The binder covers a surface of the invasion protein IalB from Methylovirgula that is built from beta strands and their neighboring loops. None of these binders has been made or assayed, so every structure and binding outcome is a computed prediction.

Target sequence: MSVRVLFPACLLIAGLTAPVWAETANPPPDAAKPEKHEKLELRPGVTSKGYGSWSLRCEAGHTEGAARTCEVSETVETESGKPVAKISVGRHNPSDPLSIIVILPTNVSFPSTVHIRTDNDDKWGLELEWQRCIPGACIASADLSPATVAHWSNLDTAGKIVFRDAAGDEVGLPMSLRGFGNAYEAFNK

Starting binder sequence: NSIFRRFSIFLVIFILQFLVEANGFDEEELDKILEDFSEDFGLSDDEVEELREAIKEMVKENQ

Here is the predicted structure of the unmutated complex.
């Protein structure tokens, strides 16, 4: 009896071959795929632009003189295009440190952390701490130092999001730093 | 304090969209989650109403 299929929140995994934990989640083969997420803009003044595997979304301030607010993100997908993780980088106020958030499905276990690994020796990796789970997602976060941003901005390779699944096994999801540097450069303007 | 207040409404949008795309949540399920979010994220009434409209579009486009 495997507890690994455990308690998917409600209704998961009905006929699966388990694509959610597949290490081969690829970017779509067609990099020119339309950015359909832009059609979900909530109000005027929201812009969105793709930078490789990353997207920059910005909203103009609602009052005169208010700073524009931006967020840099990547959606990690399975081979079939189903999202399996999201990574978001941003800050609330221009004076705040950058934060990074990873959103994962609920098939995780505690105690643990989420680790982003960018190099074989893991020198520029990052540990994210769990903040909470909600129905359908678990959320981890960390502060993102300028030194880490600078290093990641010079990479164009794959990294991994490493976490422990519900059975306690370590899982690595591929993620990409391709375009992160360009998106972050635009984030700062 | 909550990390959620460090981000703008974009984080809420990302979470809701992930729930639709990854889990197939419908409008009723997302409305319940948004209600919980409004206090945690400090959303204004205007932001909540905008997100309710966005939820309708997210669910429709995912079908």
């Amino acid at each position: 009896m495997s507890v690994r299929v455990l308690f998917p929140a409600c209704l998961l995994i009905a006929g699966l071959t388990a694509p959610v934990w597949a290490e081969t989640a690829n970017p779509p083969p067609d990099a020119a795929k339309p950015e359909k997420h832009e059609k979900l803009e909530l109000r005027p003044g929201v812009t969105s632009k793709g930078y490789g595997s990353w997207s920059l979304r910005c909203e103009a301030g609602h009052t005169e003189g208010a700073a524009r607010t931006c967020e840099v993100s990547e959606t990690v997908e399975t081979e079939s295009g189903k999202p399996v993780a999201k990574i978001s980088v941003g800050r609330h106020n221009p004076s705040d440190p950058l934060s990074i958030i990873v959103i994962l499905p609920t098939n995780v276990s505690f105690p643990s952390t989420v680790h982003i690994r960018t190099d074989n020796d893991d020198k520029w990796g990052l540990e994210l701490e769990w903040q909470r789970c909600i129905p359908g997602a678990c959320i981890a976060s960390a502060d993102l130092s300028p030194a880490t941003v600078a290093h990641w901005s010079n990479l164009d390779t794959a990294g991994k999001i490493v976490f422990r699944d519900a059975a306690g096994d370590e899982v690595g999801l591929p993620m990409s730093l391709r375009g992160f540097g360009n998106a972050y450069e635009a984030f700062n303007k | 304090n909550s990390i959620f207040r460090r981000f703008s409404i974009f984080l809420v949008i990302f979470i809701l969209q992930f729930l639709v795309e990854a889990n197939g949540f419908d409008e009723e399920e997302l409305d319940k989650i948004l209600e919980d979010f409004s206090e945690d994220f400090g959303l204004s009434d205007d932001e909540v109403e905008e997100l309710r409209e966005a939820i309708k579009e997210m669910v429709k486009e995912n079908q």

Each mutant is made from, and compared with, the working design, the best binder so far. Replacements are always in the binder.

## Mutant 1

F to I at position 7 alters a loop residue resting on target V89, G90, S99 and I101. Is the predicted effect on binding a gain, a loss or neutral?

Result: A loss, so F7 stays. Of those partners, isoleucine keeps only I101, probably because it lacks the ring's reach.

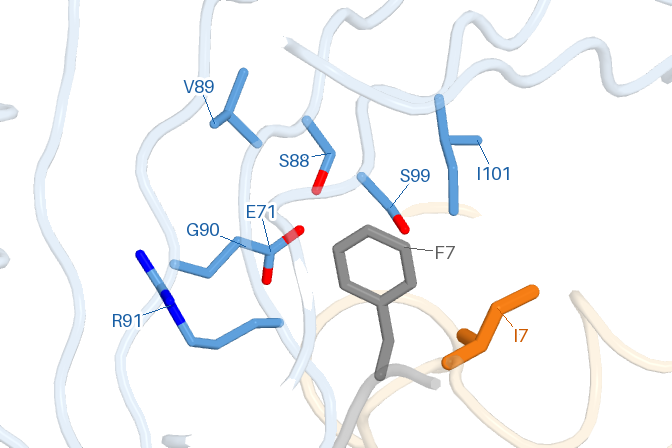
F to I at position 7 near target V89, G90, S99 and I101, with the old side chain gray, the new one orange and target residues blue. Dashes in these pictures mark polar contacts in a single prediction; a bond that most other predictions lack is treated as absent in the text.

## Mutant 2

D to E at position 46 lengthens a third-helix residue with no lasting target contact. Does predicted binding get better or worse?

Result: Most likely neither, and D46 stays. Glutamate keeps the charge and finds no steady partner either.

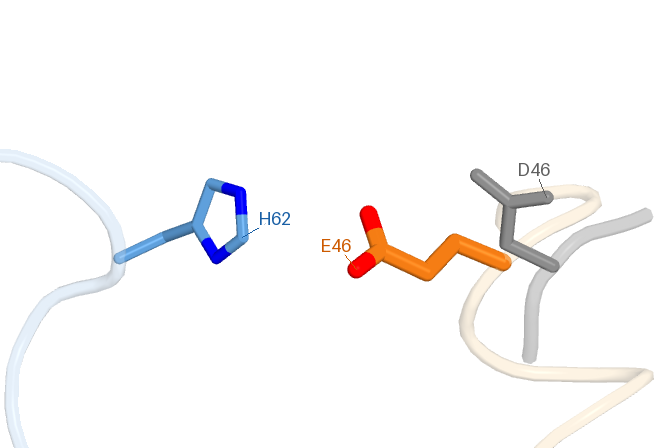
D to E at position 46, with target H62.

## Mutant 3

Q to Y at position 17 changes a first-helix residue lying against target L40. Does it hurt predicted binding?

Result: Yes, severely, and the mutant is discarded. It has no reliably modelled placement on the target, so contacts cannot explain the loss. The bulky ring may be hard to accommodate.

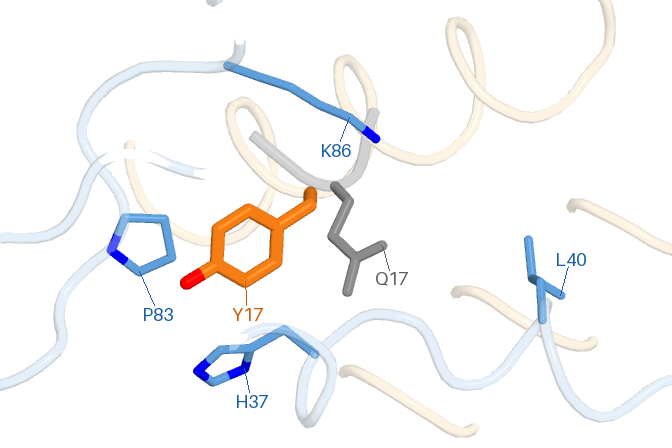
Q to Y at position 17, with target H37, L40, P83 and K86.

## Mutant 4

E to L at position 47 removes a third-helix charge that grazes target R43. True or false: this mutant is predicted to bind less tightly.

Result: False; predicted binding is roughly equal, and E47 stays. Leucine also just brushes R43, suggesting the charge contributes little.

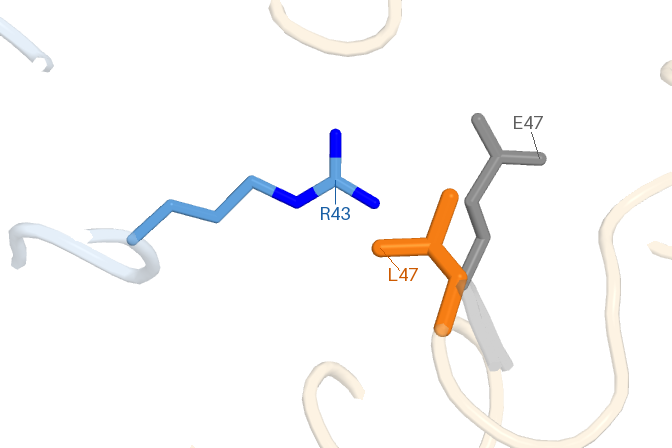
E to L at position 47, with target R43.

## Mutant 5

R to K at position 5 comes with I to A at position 33. Binder R5, in a loop, hydrogen-bonds through backbone to target H92, while I33, in the second helix, skims target I134 and P135. Is the prediction a gain, a loss or neutral?

Result: A loss, and neither is kept. The hydrogen bond disappears, alanine has no steady contact, and binder packing on target L40 and L42 slips. Either replacement could be responsible.

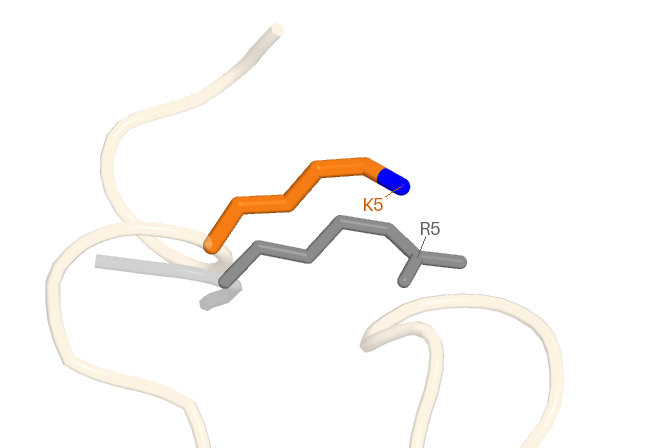
R to K at position 5, with no target residue close enough to draw.

## Mutant 6

R to L at position 6 comes with E to Q at position 61. Binder loop residue R6 makes a backbone hydrogen bond with target H92 and a salt bridge with D143; E61, in the third helix, grazes target K39 and L40. Is binding expected to get better or worse?

Result: Worse, most likely, so both are dropped. Leucine keeps the backbone bond, and glutamine settles against K39. The lost salt bridge is a plausible cause, though the two replacements are not separated.

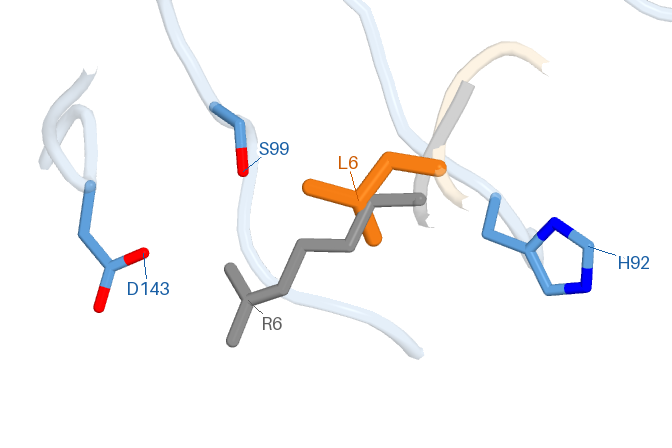
R to L at position 6, with target H92, S99 and D143.

## Mutant 7

Q to L at position 17 makes the residue against target L40 nonpolar. Does this harm predicted binding?

Result: No, it is essentially unchanged, and Q17 stays. Leucine touches target H37 and L40. Its tolerance suggests that tyrosine's difficulty is size or shape, rather than loss of the amide.

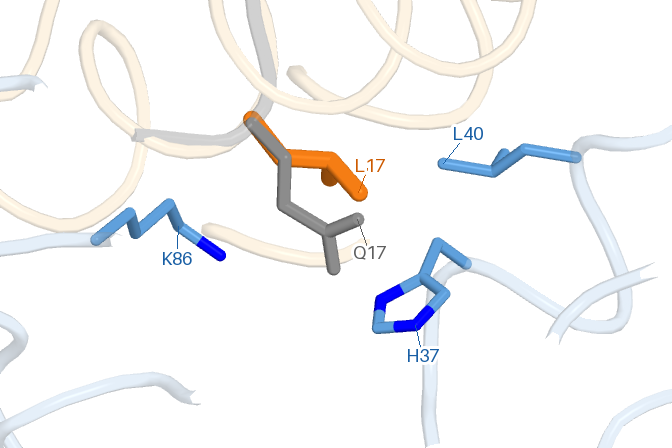
Q to L at position 17, with target H37, L40 and K86.

## Mutant 8

E to A at position 57 trims a third-helix residue that scarcely reaches target L40. True or false: predicted binding weakens.

Result: False; it is about equal, and binder E57 stays. Alanine has no lasting contact, but there was apparently little to lose.

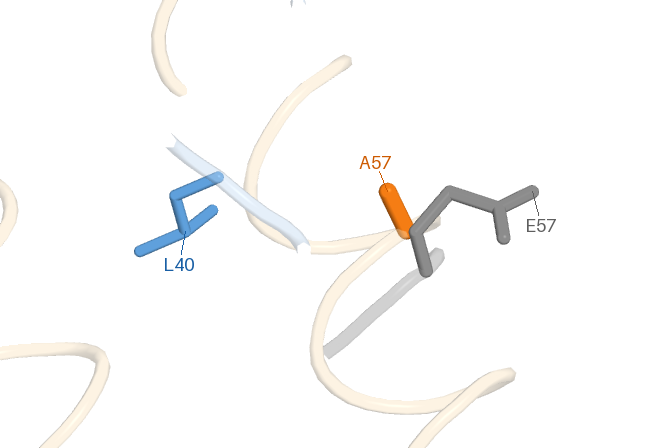
E to A at position 57, with target L40.

## Mutant 9

F to Y at position 10 adds a hydroxyl to a first-helix ring lying on target V46, R57, C58, E59 and E71. Is the predicted change a gain, a loss or neutral?

Result: Neutral, so F10 stays. Tyrosine gives up C58 and E71. The binder's opening loop loses contacts while others form around target P135 to A137, perhaps balancing out.

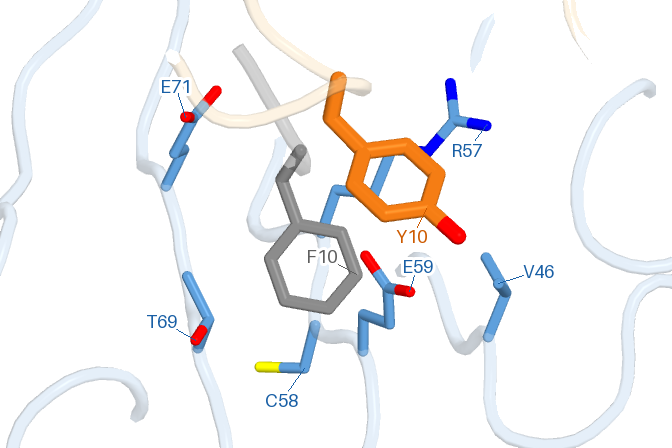
F to Y at position 10, with target V46, R57, C58, E59 and E71.

## Mutant 10

F to L at position 10 puts a smaller, branched side chain on that same target patch. Does predicted binding improve or worsen?

Result: It most likely improves, and this becomes the working design. Leucine keeps phenylalanine's partners and adds target C70. It may nestle against these strands more easily than either rigid ring.

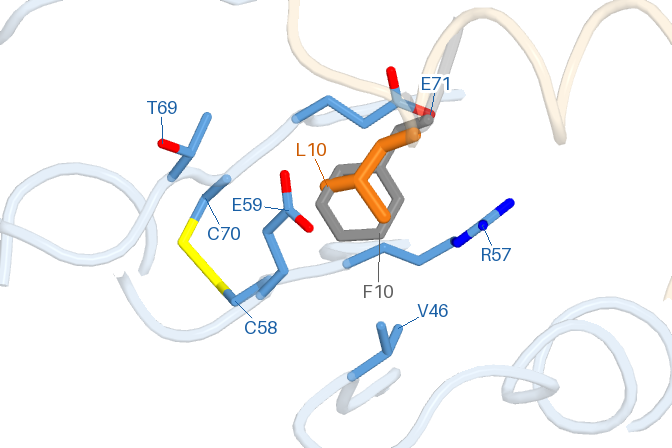
F to L at position 10, with target V46, R57, C58, E59, C70 and E71.

## Mutant 11

F to S at position 14 removes a first-helix ring that now rests on target S73, K86 and S88. Does it hurt predicted binding?

Result: No, it helps, and S14 joins the working design. Serine hydrogen-bonds to target E71 and still touches K86. This polar patch probably suits a small hydroxyl better than a ring that covers it without offering hydrogen bonds.

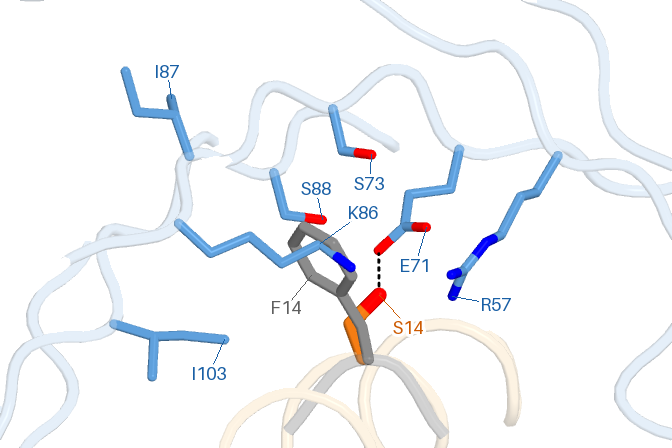
F to S at position 14, with target E71, S73, K86 and S88.

## Mutant 12

I to F at position 3 comes with F to I at position 7, both in the opening loop. Binder I3 touches target Q131 and S141; F7 covers target S88, V89, G90, S99 and I101. True or false: the pair is predicted to bind less tightly.

Result: False; predicted binding is similar, and neither is kept. Binder I7 only skims the target, while F3 keeps its partners and reaches I101. The new ring may compensate for the old, but the working design has also changed since mutant 1.

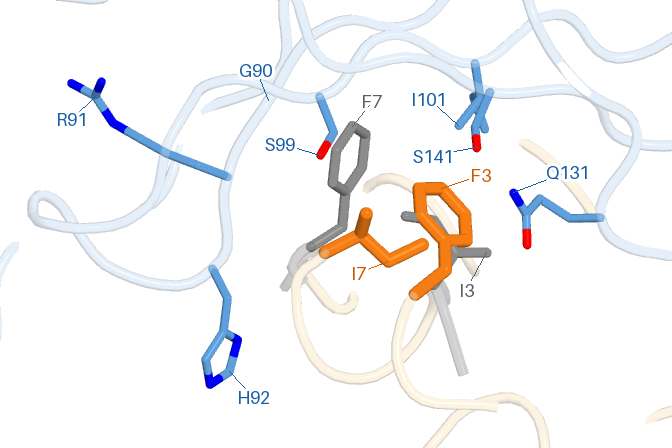
I to F at position 3 and F to I at position 7, with target S99, I101, Q131 and S141.

## Mutant 13

L to W at position 11 enlarges a first-helix residue touching target I101. Is a gain, a loss or no change predicted?

Result: No real change, so L11 stays. Tryptophan spreads over target E71, S88 to G90, S99 and I101, hydrogen-bonding to S88. Binder R6 loses its hydrogen bonds to target H92 and S99, which may cancel the benefit.

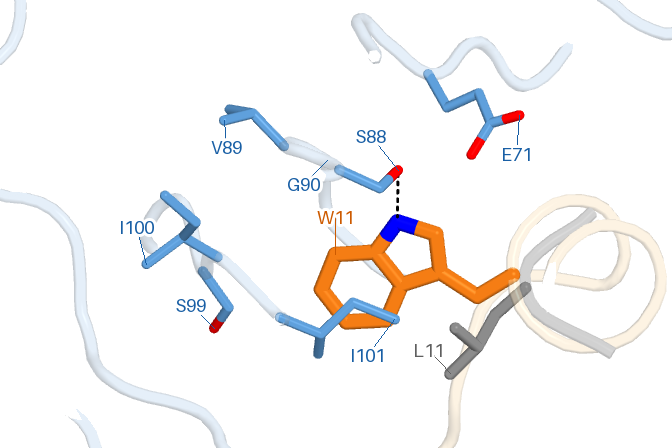
L to W at position 11, with target E71, S88, V89, G90, S99 and I101.

## Mutant 14

F to I at position 4 shrinks a loop residue resting on target I139. Should binding get better or worse in the prediction?

Result: Most likely neither, and F4 stays. Isoleucine only grazes target R132 and I139, so close packing here seems dispensable.

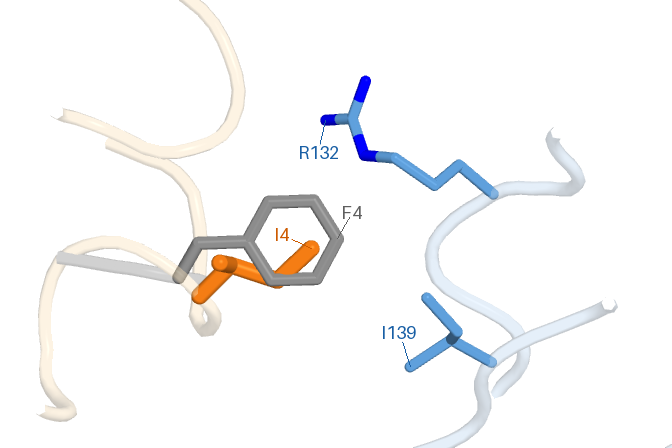
F to I at position 4, with target R132 and I139.

## Mutant 15

L to Q at position 11 comes with E to R at position 50. Binder L11 touches target I101, and E50, in the third helix, forms a salt bridge with target R43. Does the pair hurt predicted binding?

Result: No, it helps, and both enter the working design. Glutamine hydrogen-bonds to the backbone of target S88 and S99 and rests on G90. Arginine makes a salt bridge with target E59 and a hydrogen bond to H62. Both find complementary polar partners, so neither can take sole credit.

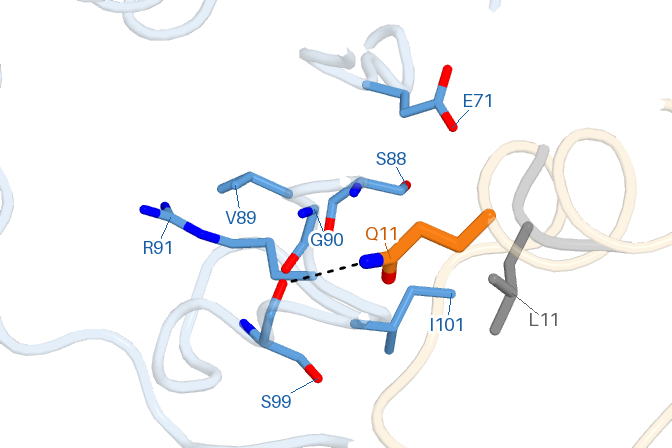
L to Q at position 11, with target S88, G90, S99 and I101.

## Mutant 16

M to I at position 58 changes a third-helix residue that by now has no steady target contact. True or false: predicted binding drops.

Result: False; it is roughly level, and M58 stays. Isoleucine also remains off the interface, which likely explains the indifference.

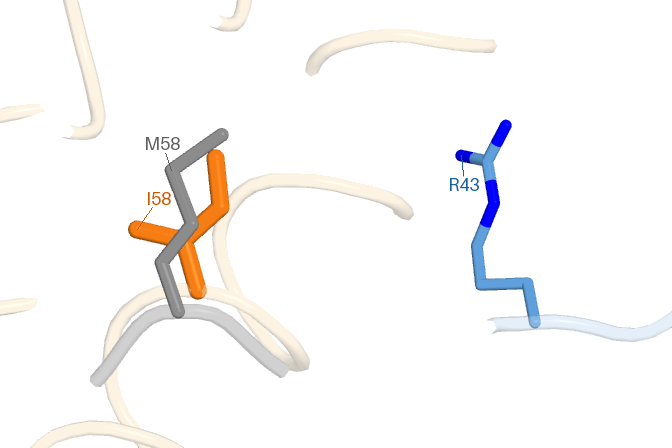
M to I at position 58, with target R43.

## What the target wants

The best design overall is mutant 15, which carries L10, Q11, S14 and R50. It is predicted to bind far better than the start, with a confidently modelled interface.

Final binder sequence: NSIFRRFSILQVISILQFLVEANGFDEEELDKILEDFSEDFGLSDDEVERLREAIKEMVKENQ

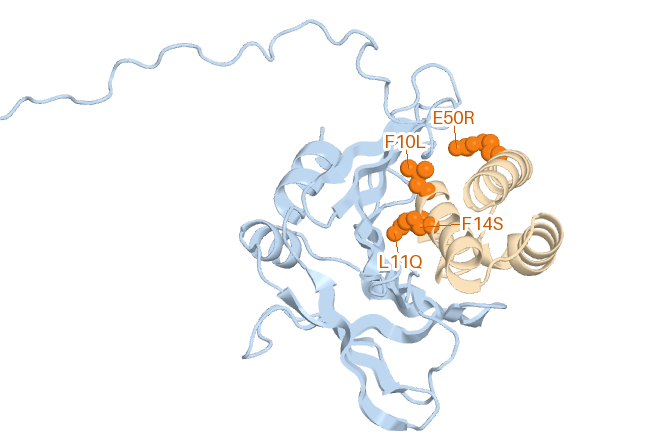
The final complex, with the target pale blue, the binder pale orange and side chains that differ from the start as orange spheres.

The predictions favor a first helix that mixes packing with polar contacts. Position 10 prefers leucine to a ring, against target C58, E59 and T69 to E71. Position 14 favors a small hydroxyl, which in the final design bonds to target R57 and E71. Glutamine at 11, bonding to target backbone, and arginine at 50, facing target E59 and H62, are favored as a pair.

In the opening loop, the predictions support keeping a ring at 7 near target I101 and, less certainly, arginine at 6 for target D143. Binder I15, F18, L19 and F37 supply nonpolar packing around target I103, P105 and I134 to I139, and binder D40 pairs with target R132, though none of these is varied.

The replacements tried at 4, 46, 47, 57 and 58 make little predicted difference. The predictions argue against tyrosine at 17, removing the ring at 7 on its own, and the paired replacements at 5 and 33 or at 6 and 61.